User: The target is trans-3-hydroxy-L-proline dehydratase (LhpH) from Colwellia psychrerythraea: MTKNIAQAAVKFEQWQPKIEQESYLTINSLECHTGGEPLRIITSGFPVLKGNTILAKANDCKQNYDQLRRALMFEPRGHADMYGAIITDAERDDSHFGAVFIHNEGYSSMCGHAVIALTKTAVESGVVARTGDVTQVVIDVPCGQIYAMAYSHNNVVKHVSFQCVPSFVYAKDQQVEVDGIGMVQFDIAYGGAFYAYVQASSLGLSLVPEQQEKLIAYGRKIKQAIIPQFEINHPTTAELSFLYGVIFIDDSPNQDVHSRNVCIFADGELDRSPTGSGVSGRIALHHAKQQIVLNETITIESILASSFSVRAIETVCFAGFDAVIPEVTGDAYVCGKGQWFINAEDPLKYGFLLR

The starting nanobody is: QVQLVESGGGLVQAGGSLRLSCAASELDFTNFAMAWFRRAPGKEREFVAAISRTGGKTYYADSVKGRFTISRDHAKNTVSLQMNSLRPEDTAVYYCAIKHGLGMDSTPDQYDWWGQGTRVTVSA

Here is the predicted structure of the unmutated complex.
């Protein structure tokens, strides 16, 4: 496959750490994106995480291996707003595998773009055996069990749908005073993580790439203003009791879609996708406000005009909440394979961010 | 879950040899250091030998230097302990252990995953 490569380039390609060098850790990955949001799937070289639940495994990573998360998420191996998944054993007997989600700021409870990419690659790699043109993949994640469907044509997964966990409205019609912005109105909903939903136009924001710095700044300020004034309590799992991010909503110039989402999560990370858990919480809001009926599909764009489709497929009672089960549909692409070296002699081995 | 399986234990006369093996199917050992420990009846677990993640460095307890050789096979994800010139005081349950990272260590607390052990009995 290197017939046209210069002889020097072939020798560069063959470089490996010498066996005599005891300073390198080697980590391998499969590089994906869903709607522009990256997913680095860690395939080998990472420690085996301890714990009987996905949350416990995430805590093991945070307590004992957070340096490796930084090494893979920060420059130069990663970048600002980088995202990844560590594959684990399943927590539940009827799940195929588990995943711990990592990013620049830390760890997340749910990641819809990651579920889409993991489902595609699990089927295409044979981790989950095909059962026809449609294959079910069941993944344990920190917020629960995810049922995903891979839709294939000629052995290529073309799109993925997944059922999110019971999604519900936590608080409606709230407001908070935010320094430098003014009074901000928002709703809080859960679709795998808790988000505050804010109408962008009410703040003079446009959901376009040119405004990404302002969107990040506003998202940070709004999140920090909400946190001290609202208790976020997950009804069954205390470790999930936190506000993950702020989602700005606006109309789309594209008449073929319902609207646009931009999620600012963690400490100012911007989701390039429409945010799977975000659209799940949003469909719960729309259903609770009687703006949609069951099985009514809406299409929501990201800041890059990539899209997810979402519908509420049934209602359930979840720990006293009137919840829905969302179904999210999107597309993922494999864009690379990586082999990463972490050299103990490198003073920058655990990465850095300049942003 | 990591499952380490030791094999090769048994009964041997003093001066004889045994080869212990430890395998962990389904786990890539690329970034793991590996070690052998042993426990004689009524005694504390003691360090025997360790090998670095690449196999480029080895470390031995003074009591076994020159008699025992640790080695690893990356392709098979195995570590072995060749035990020559065995003595009655080598009688113990031998445990395989692994840790992620660059360091080797003679302290049991530094190892994350352990096998169930294999019995070695050296008769006088």
């Amino acid at each position: 496959m290197t017939k046209n490569i210069a002889q020097a380039a072939v020798k560069f390609e063959q470089w490996q750490p010498k066996i005599e060098q005891e300073s390198y850790l080697t980590i391998n990955s499969l590089e994906c994106h869903t709607g522009g949001e990256p997913l680095r799937i860690i395939t080998s070289g990472f420690p085996v995480l301890k714990g009987n639940t996905i949350l416990a495994k995430a805590n093991d990573c945070k307590q004992n291996y957070d340096q490796l998360r930084r090494a893979l998420m920060f420059e130069p191996r990663g970048h600002a707003d980088m995202y990844g998944a560590i594959i684990t054993d399943a927590e539940r007997d009827d799940s195929h595998f588990g995943a711990v989600f990592i990013h620049n700021e830390g760890y997340s409870s749910m990641c819809g773009h990651a579920v889409i990419a993991l489902t595609k690659t699990a089927v295409e790699s044979g981790v989950v055996a095909r059962t026809g043109d449609v294959t079910q993949v069941v993944i344990d994640v920190p917020c629960g069990q995810i049922y995903a469907m891979a839709y294939s044509h000629n052995n290529v997964v073309k799109h993925v749908s997944f059922q999110c966990v019971p999604s519900f409205v936590y608080a409606k019609d709230q407001q908070v005073e935010v320094d430098g912005i003014g009074m901000v109105q928002f709703d809080i909903a859960y679709g795998g993580a808790f988000y505050a939903y804010v109408q962008a136009s009410s703040l003079g924001l446009s959901l376009v790439p040119e405004q990404q710095e302002k969107l990040i700044a506003y998202g940070r300020k709004i999140k920090q203003a909400i946190i001290p004034q609202f208790e976020i309590n997950h009804p069954t799992t205390a470790e999930l009791s936190f506000l993950y991010g702020v989602i700005f909503i606006d109309d789309s110039p594209n008449q073929d879609v319902h609207s646009r989402n931009v999620c600012i999560f963690a400490d100012g990370e911007l989701d390039r996708s429409p945010t799977g858990s975000g659209v799940s919480g949003r469909i719960a809001l729309h259903h609770a406000k009687q703006q949609i009926v069951l099985n009514e599909t809406i299409t929501i764009e990201s800041i890059l005009a990539s899209s997810f489709s979402v519908r509420a497929i049934e209602t359930v009672c979840f720990a006293g909440f009137d919840a829905v089960i969302p179904e999210v549909t999107g597309d993922a692409y494999v864009c690379g394979k990586g082999q990463w070296f972490i050299n103990a002699e490198d003073p920058l081995k655990y990465g850095f961010l300049l942003r | 879950q990591v499952q380490l399986v030791e094999s090769g234990g048994g009964l041997v006369q003093a001066g004889g040899s045994l080869r212990l093996s430890c395998a962990a199917s389904e786990l890539d050992f690329t970034n793991f250091a590996m070690a052998w420990f042993r426990r004689a009846p009524g005694k504390e677990r003691e360090f025997v030998a360790a090998i670095s993640r690449t196999g480029g460095k080895t470390y031995y307890a003074d009591s076994v230097k020159g008699r025992f050789t640790i080695s690893r096979d990356h392709a098979k994800n195995t570590v072995s302990l060749q035990m020559n010139s065995l003595r009655p005081e080598d009688t113990a349950v031998y445990y395989c252990a692994i840790k992620h990272g660059l360091g080797m260590d003679s302290t049991p607390d530094q190892y994350d995953w352990w096998g169930q052990g294999t019995r070695v009995t050296v008769s006088a």

How does it sit?

Reply: All structures and binding effects here are computed, not measured. Numbering runs sequentially along each chain, without an antibody scheme.

The nanobody covers a strand and neighbouring loops. Its CDR2 gathers around target Glu22 and Tyr24, while CDR1 reaches Leu25, Thr26, Gly45 and Val48. CDR3 lies against the target's Gly45 to Lys50 loop and a patch around Leu25.

User: What does Leu102→Asn do to the binder?

Reply: Leu102 in CDR3 rests against target Ser23, Leu25 and Ala344. The mutant is predicted to bind far worse, and no reliable pose emerges. A polar amide probably cannot replace leucine on this largely nonpolar patch.

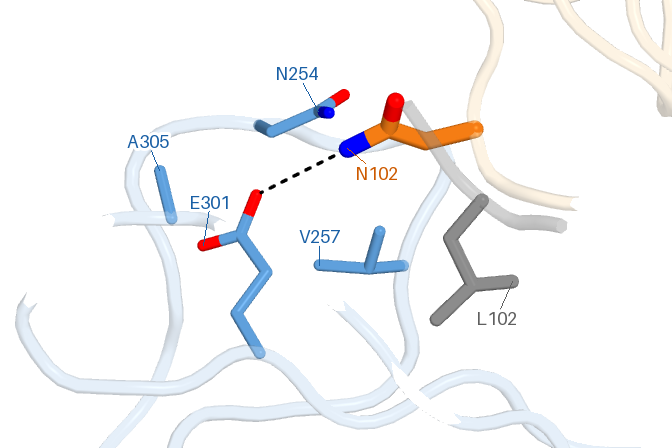
Leu102→Asn near target Asn254, Val257, Glu301 and Ala305, with the old binder laid onto the new pose (old side chain gray, new orange, target residues blue). The close-ups each come from a single predicted structure, whose polar contacts are dashed; a bond that most other predictions lack is treated as absent in the text.

User: And His100→Thr?

Reply: His100 in CDR3 hydrogen-bonds to the backbone of target Gly45 and leans on Pro47. The predicted loss is large, leaving the nanobody's placement uncertain. Threonine is probably too short to do either job.

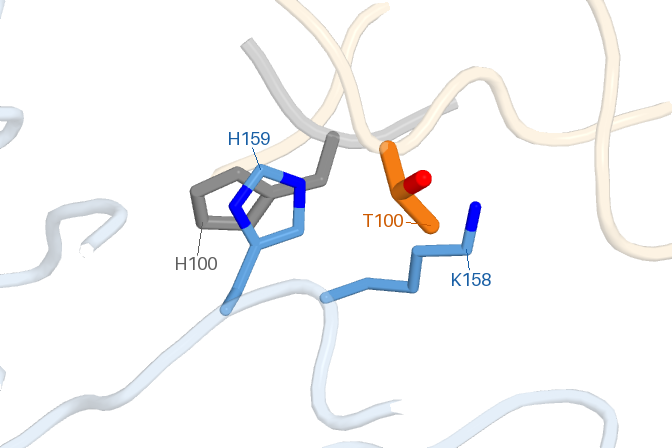
His100→Thr near target Lys158 and His159, with the old binder overlaid on the new pose.

User: What about His100→Tyr?

Reply: This replaces the same ring beside target Gly45 and Pro47, and the mutant is expected to be a stronger binder. Tyr100 keeps both contacts and adds packing against target Phe46 and Leu68. Its larger ring seems to fill the site better while still offering a hydrogen bond. This becomes the template, the design that further mutations build on.

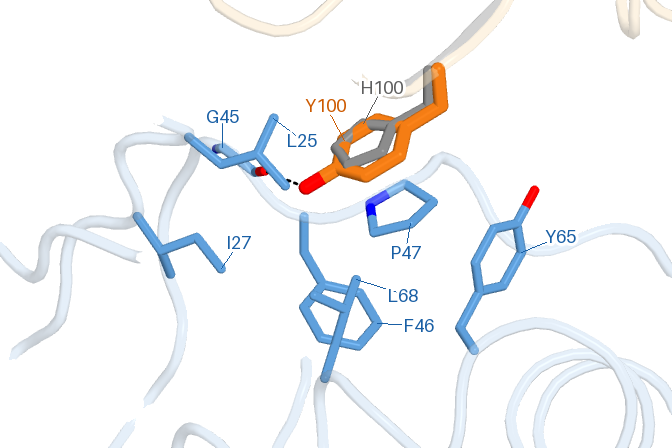
His100→Tyr among target Gly45, Phe46, Pro47, Tyr65 and Leu68.

User: How does Asp28→Gln fare?

Reply: Asp28 in CDR1 only grazes target Ser44. The mutant is predicted to bind far worse than the template, with no dependable pose. So faint a contact does not explain this, though aspartate might help shape the loop.

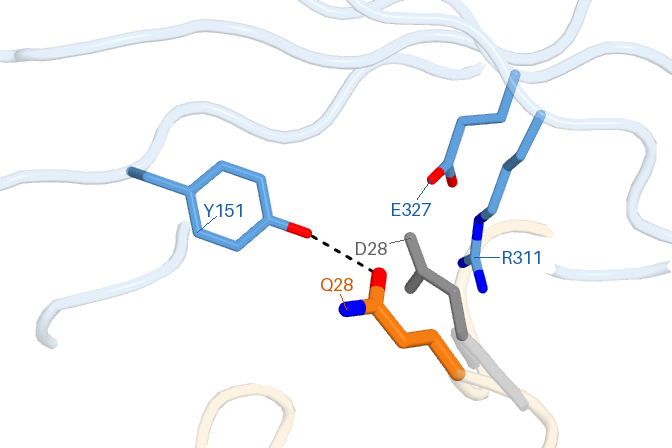
Asp28→Gln near target Tyr151, Arg311 and Glu327, with the old binder superimposed on the new pose.

User: What happens with Lys57→Glu?

Reply: Lys57 in CDR2 lies against target Glu22. Reversing its charge brings a large predicted loss, and the complex cannot be modelled with confidence. Repulsion between the two glutamates is a plausible cause.

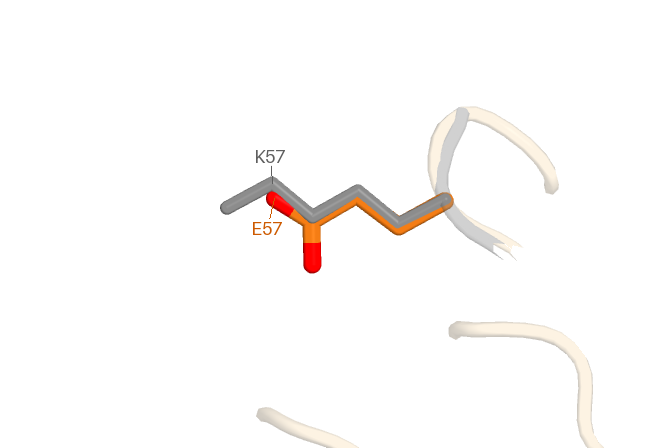
Lys57→Glu, with the old binder laid onto the new pose and no target residue close enough to draw.

User: And Phe32→Ile?

Reply: Phe32 in CDR1 just brushes target Val48. Predicted binding is about the same, so the template keeps phenylalanine. Ile32 makes no steady contact. Elsewhere, binder Thr30 settles against target Thr26 and Gly45, but binder Glu26 nears the like-charged target Asp89, and binder Gln1, Thr54 and Trp113 lose contacts. These shifts may cancel out.

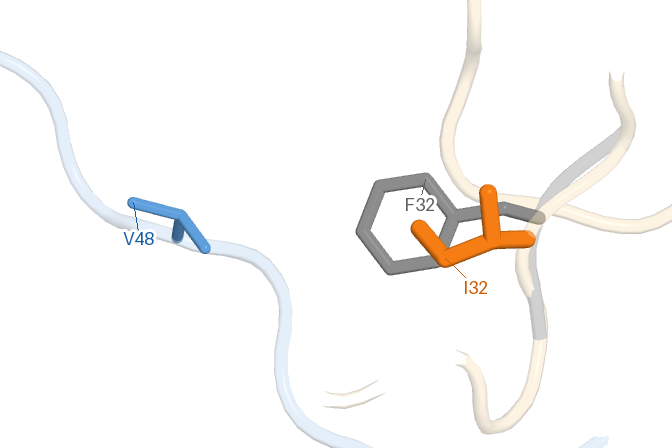
Phe32→Ile beside target Val48.

User: What does Asn31→Tyr do?

Reply: Asn31 in CDR1 touches target Leu25 and hydrogen-bonds to the backbones of Thr26 and Gly45. This mutant is expected to be a far weaker binder, and its pose is unreliable. The small amide probably bridges those two stretches of backbone in a space too tight for tyrosine.

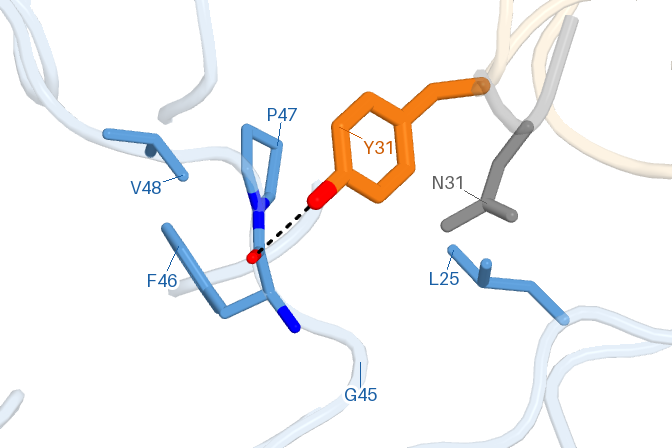
Asn31→Tyr near target Leu25, Gly45, Phe46, Pro47 and Val48, with the old binder overlaid on the new pose.

User: How about Phe32→Tyr?

Reply: This adds a hydroxyl to the ring that skims target Val48. The result is a predicted gain. Tyr32 hydrogen-bonds to the Val48 backbone, which neither the phenylalanine nor the isoleucine side chain can do, so the hydroxyl is the likely cause. It joins Tyr100 in the template.

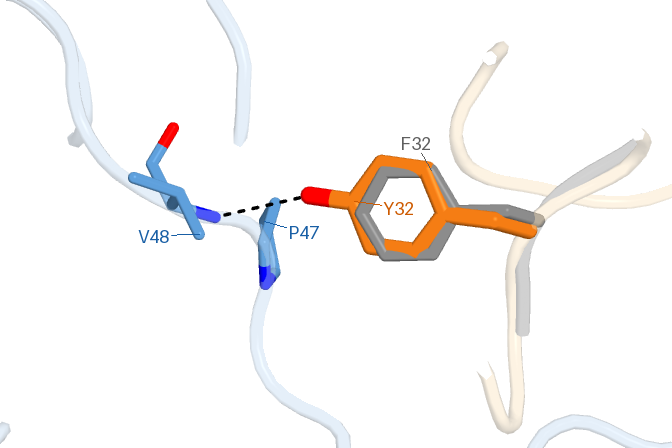
Phe32→Tyr beside target Pro47 and Val48.

User: And Tyr100→Leu?

Reply: Tyr100 bonds to the backbone of target Gly45 and nestles against Phe46, Pro47 and Leu68. With leucine, the nanobody is predicted to bind far worse and finds no convincing pose. Hydrophobicity alone seems insufficient. Histidine and tyrosine both offer a flat ring with a hydrogen-bonding group, a combination that leucine and threonine lack.

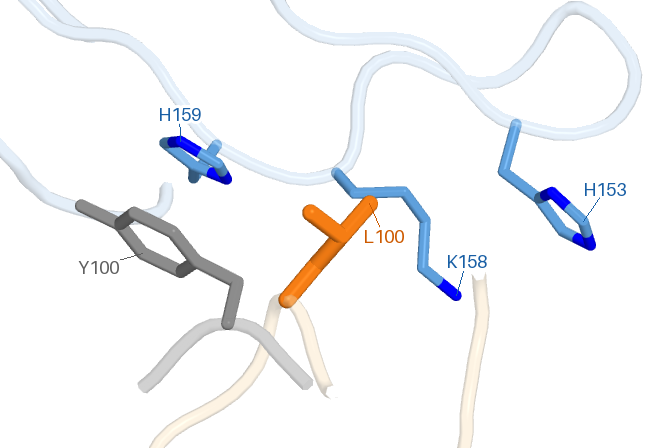
Tyr100→Leu near target His153, Lys158 and His159, with the old binder superimposed on the new pose.

User: What comes of Leu27→Tyr?

Reply: In the current template, Leu27 of CDR1 makes only glancing contact with target Val48. The mutant is predicted to bind better. Tyr27 lies against target Val48 and Asp89 and hydrogen-bonds to the latter, while binder Asp28 now rests on target Ser44. Tyrosine probably suits this mixed surface by offering a ring to the valine and a hydroxyl to the aspartate. The template takes on Tyr27.

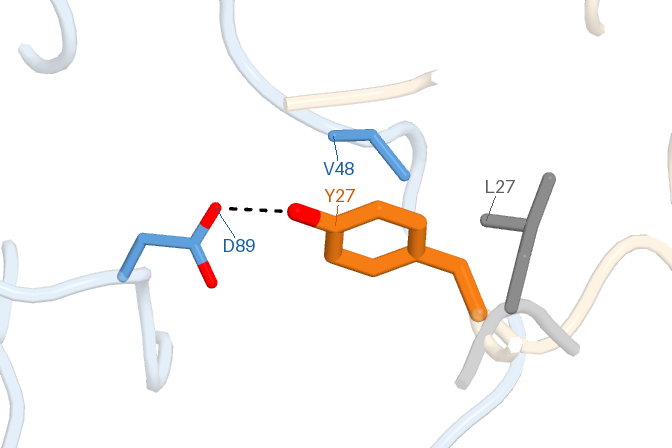
Leu27→Tyr beside target Val48 and Asp89.

User: What about Ser52→Lys?

Reply: Ser52 in CDR2 hydrogen-bonds to target Glu22. The lysine mutant is expected to be a weaker binder. Lys52 touches Glu22 without that bond, and binder Lys57 loses its contact there. Among other shifts, the backbones of binder Thr54 and Gly56 gain bonds to Glu22, while binder Gln1 loses its bond to target Asp89. A small, well-placed hydroxyl appears to be worth more here than another positive charge.

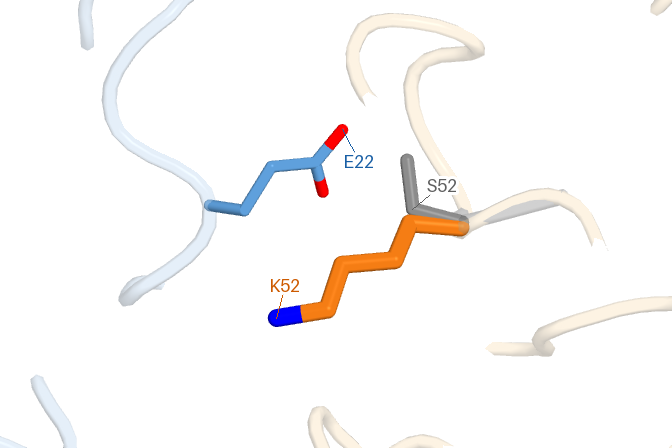
Ser52→Lys beside target Glu22.

User: How does Trp113→Gln fare?

Reply: Trp113 in CDR3 lies across target Val48 and Lys50. The predicted loss is large. Gln113 has no lasting contact with the target, and packing shifts elsewhere, with binder Tyr27 no longer resting on target Asp89. Glutamine probably lacks the broad nonpolar face needed to cover the valine and the lysine's carbon chain.

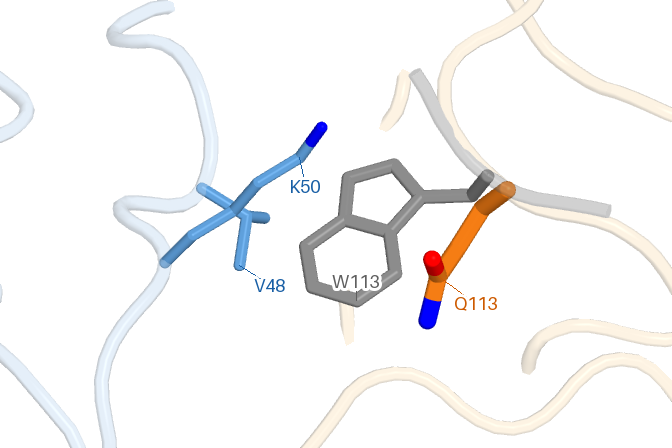
Trp113→Gln with target Val48 and Lys50.

User: And Trp113→Ile?

Reply: Here a branched, nonpolar side chain replaces the ring over target Val48 and Lys50. The mutant is predicted to bind far worse, with no trustworthy pose. Isoleucine presumably lacks the reach and flat shape this position needs.

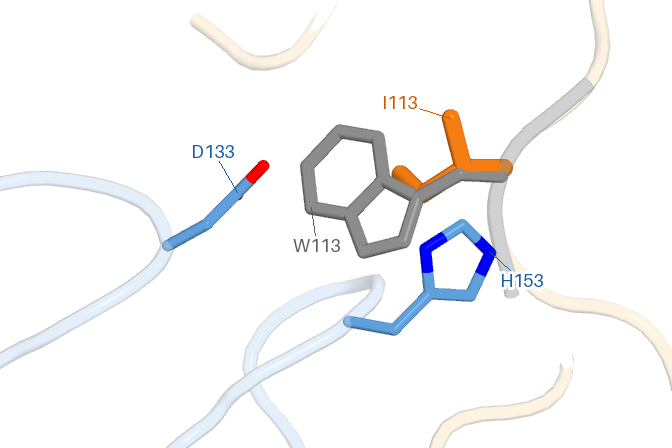
Trp113→Ile near target Asp133 and His153, with the old binder laid onto the new pose.

User: What does Trp113→Phe do?

Reply: It swaps the ring covering target Val48 and Lys50 for a smaller one. There is a predicted loss, though less severe than with glutamine or isoleucine. Phe113 keeps both contacts. Binder Gln1 trades its bond to target Asp89 for one to Asn52, binder Asp28 slips off target Ser44, and binder Arg53 gains contacts with target Glu22 and Leu25. An aromatic face seems to do part of the job, with tryptophan's larger surface doing it better. The template keeps Trp113.

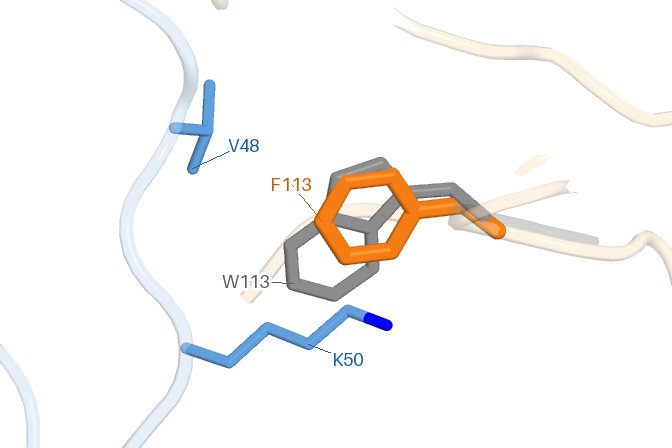
Trp113→Phe beside target Val48 and Lys50.

User: Which design comes out best overall?

Reply: The one carrying Leu27→Tyr/Phe32→Tyr/His100→Tyr, which is expected to be a far stronger binder than the start and has a confidently modelled interface: QVQLVESGGGLVQAGGSLRLSCAASEYDFTNYAMAWFRRAPGKEREFVAAISRTGGKTYYADSVKGRFTISRDHAKNTVSLQMNSLRPEDTAVYYCAIKYGLGMDSTPDQYDWWGQGTRVTVSA

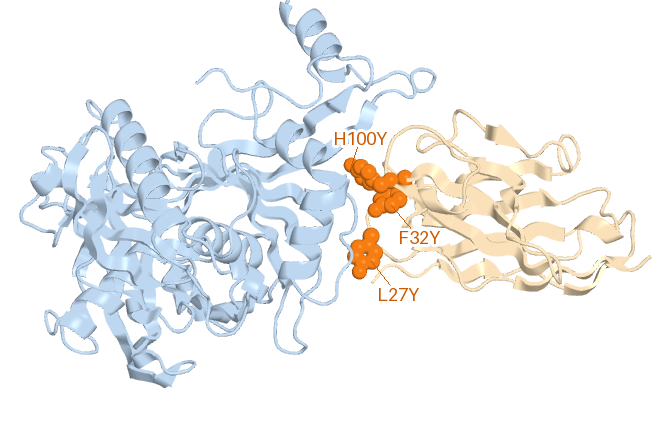
The whole final complex, with the target pale blue, the binder pale orange and the side chains of Leu27→Tyr/Phe32→Tyr/His100→Tyr as orange spheres.

User: So what does this target want from a binder?

Reply: The predictions favor aromatic side chains along the target's Gly45 to Lys50 loop, especially ones that can also hydrogen-bond. Binder Tyr100 and Tyr32 reach the backbone of target Gly45 and Val48 respectively, and binder Tyr27 links target Val48 and Asp89. Binder position 113 does best with tryptophan's broad ring over target Val48 and Lys50.

Elsewhere on the binder, they favor nonpolar Leu102 against target Leu25, compact Asn31 between target Thr26 and Gly45, and small Ser52 with positive Lys57 at target Glu22. Asp28 is also worth keeping, although the reason is unclear.

They disfavor ringless side chains at 100 or 113, a polar one at 102, extra bulk at 31 or 52, and a negative charge at 57 facing the target's glutamate.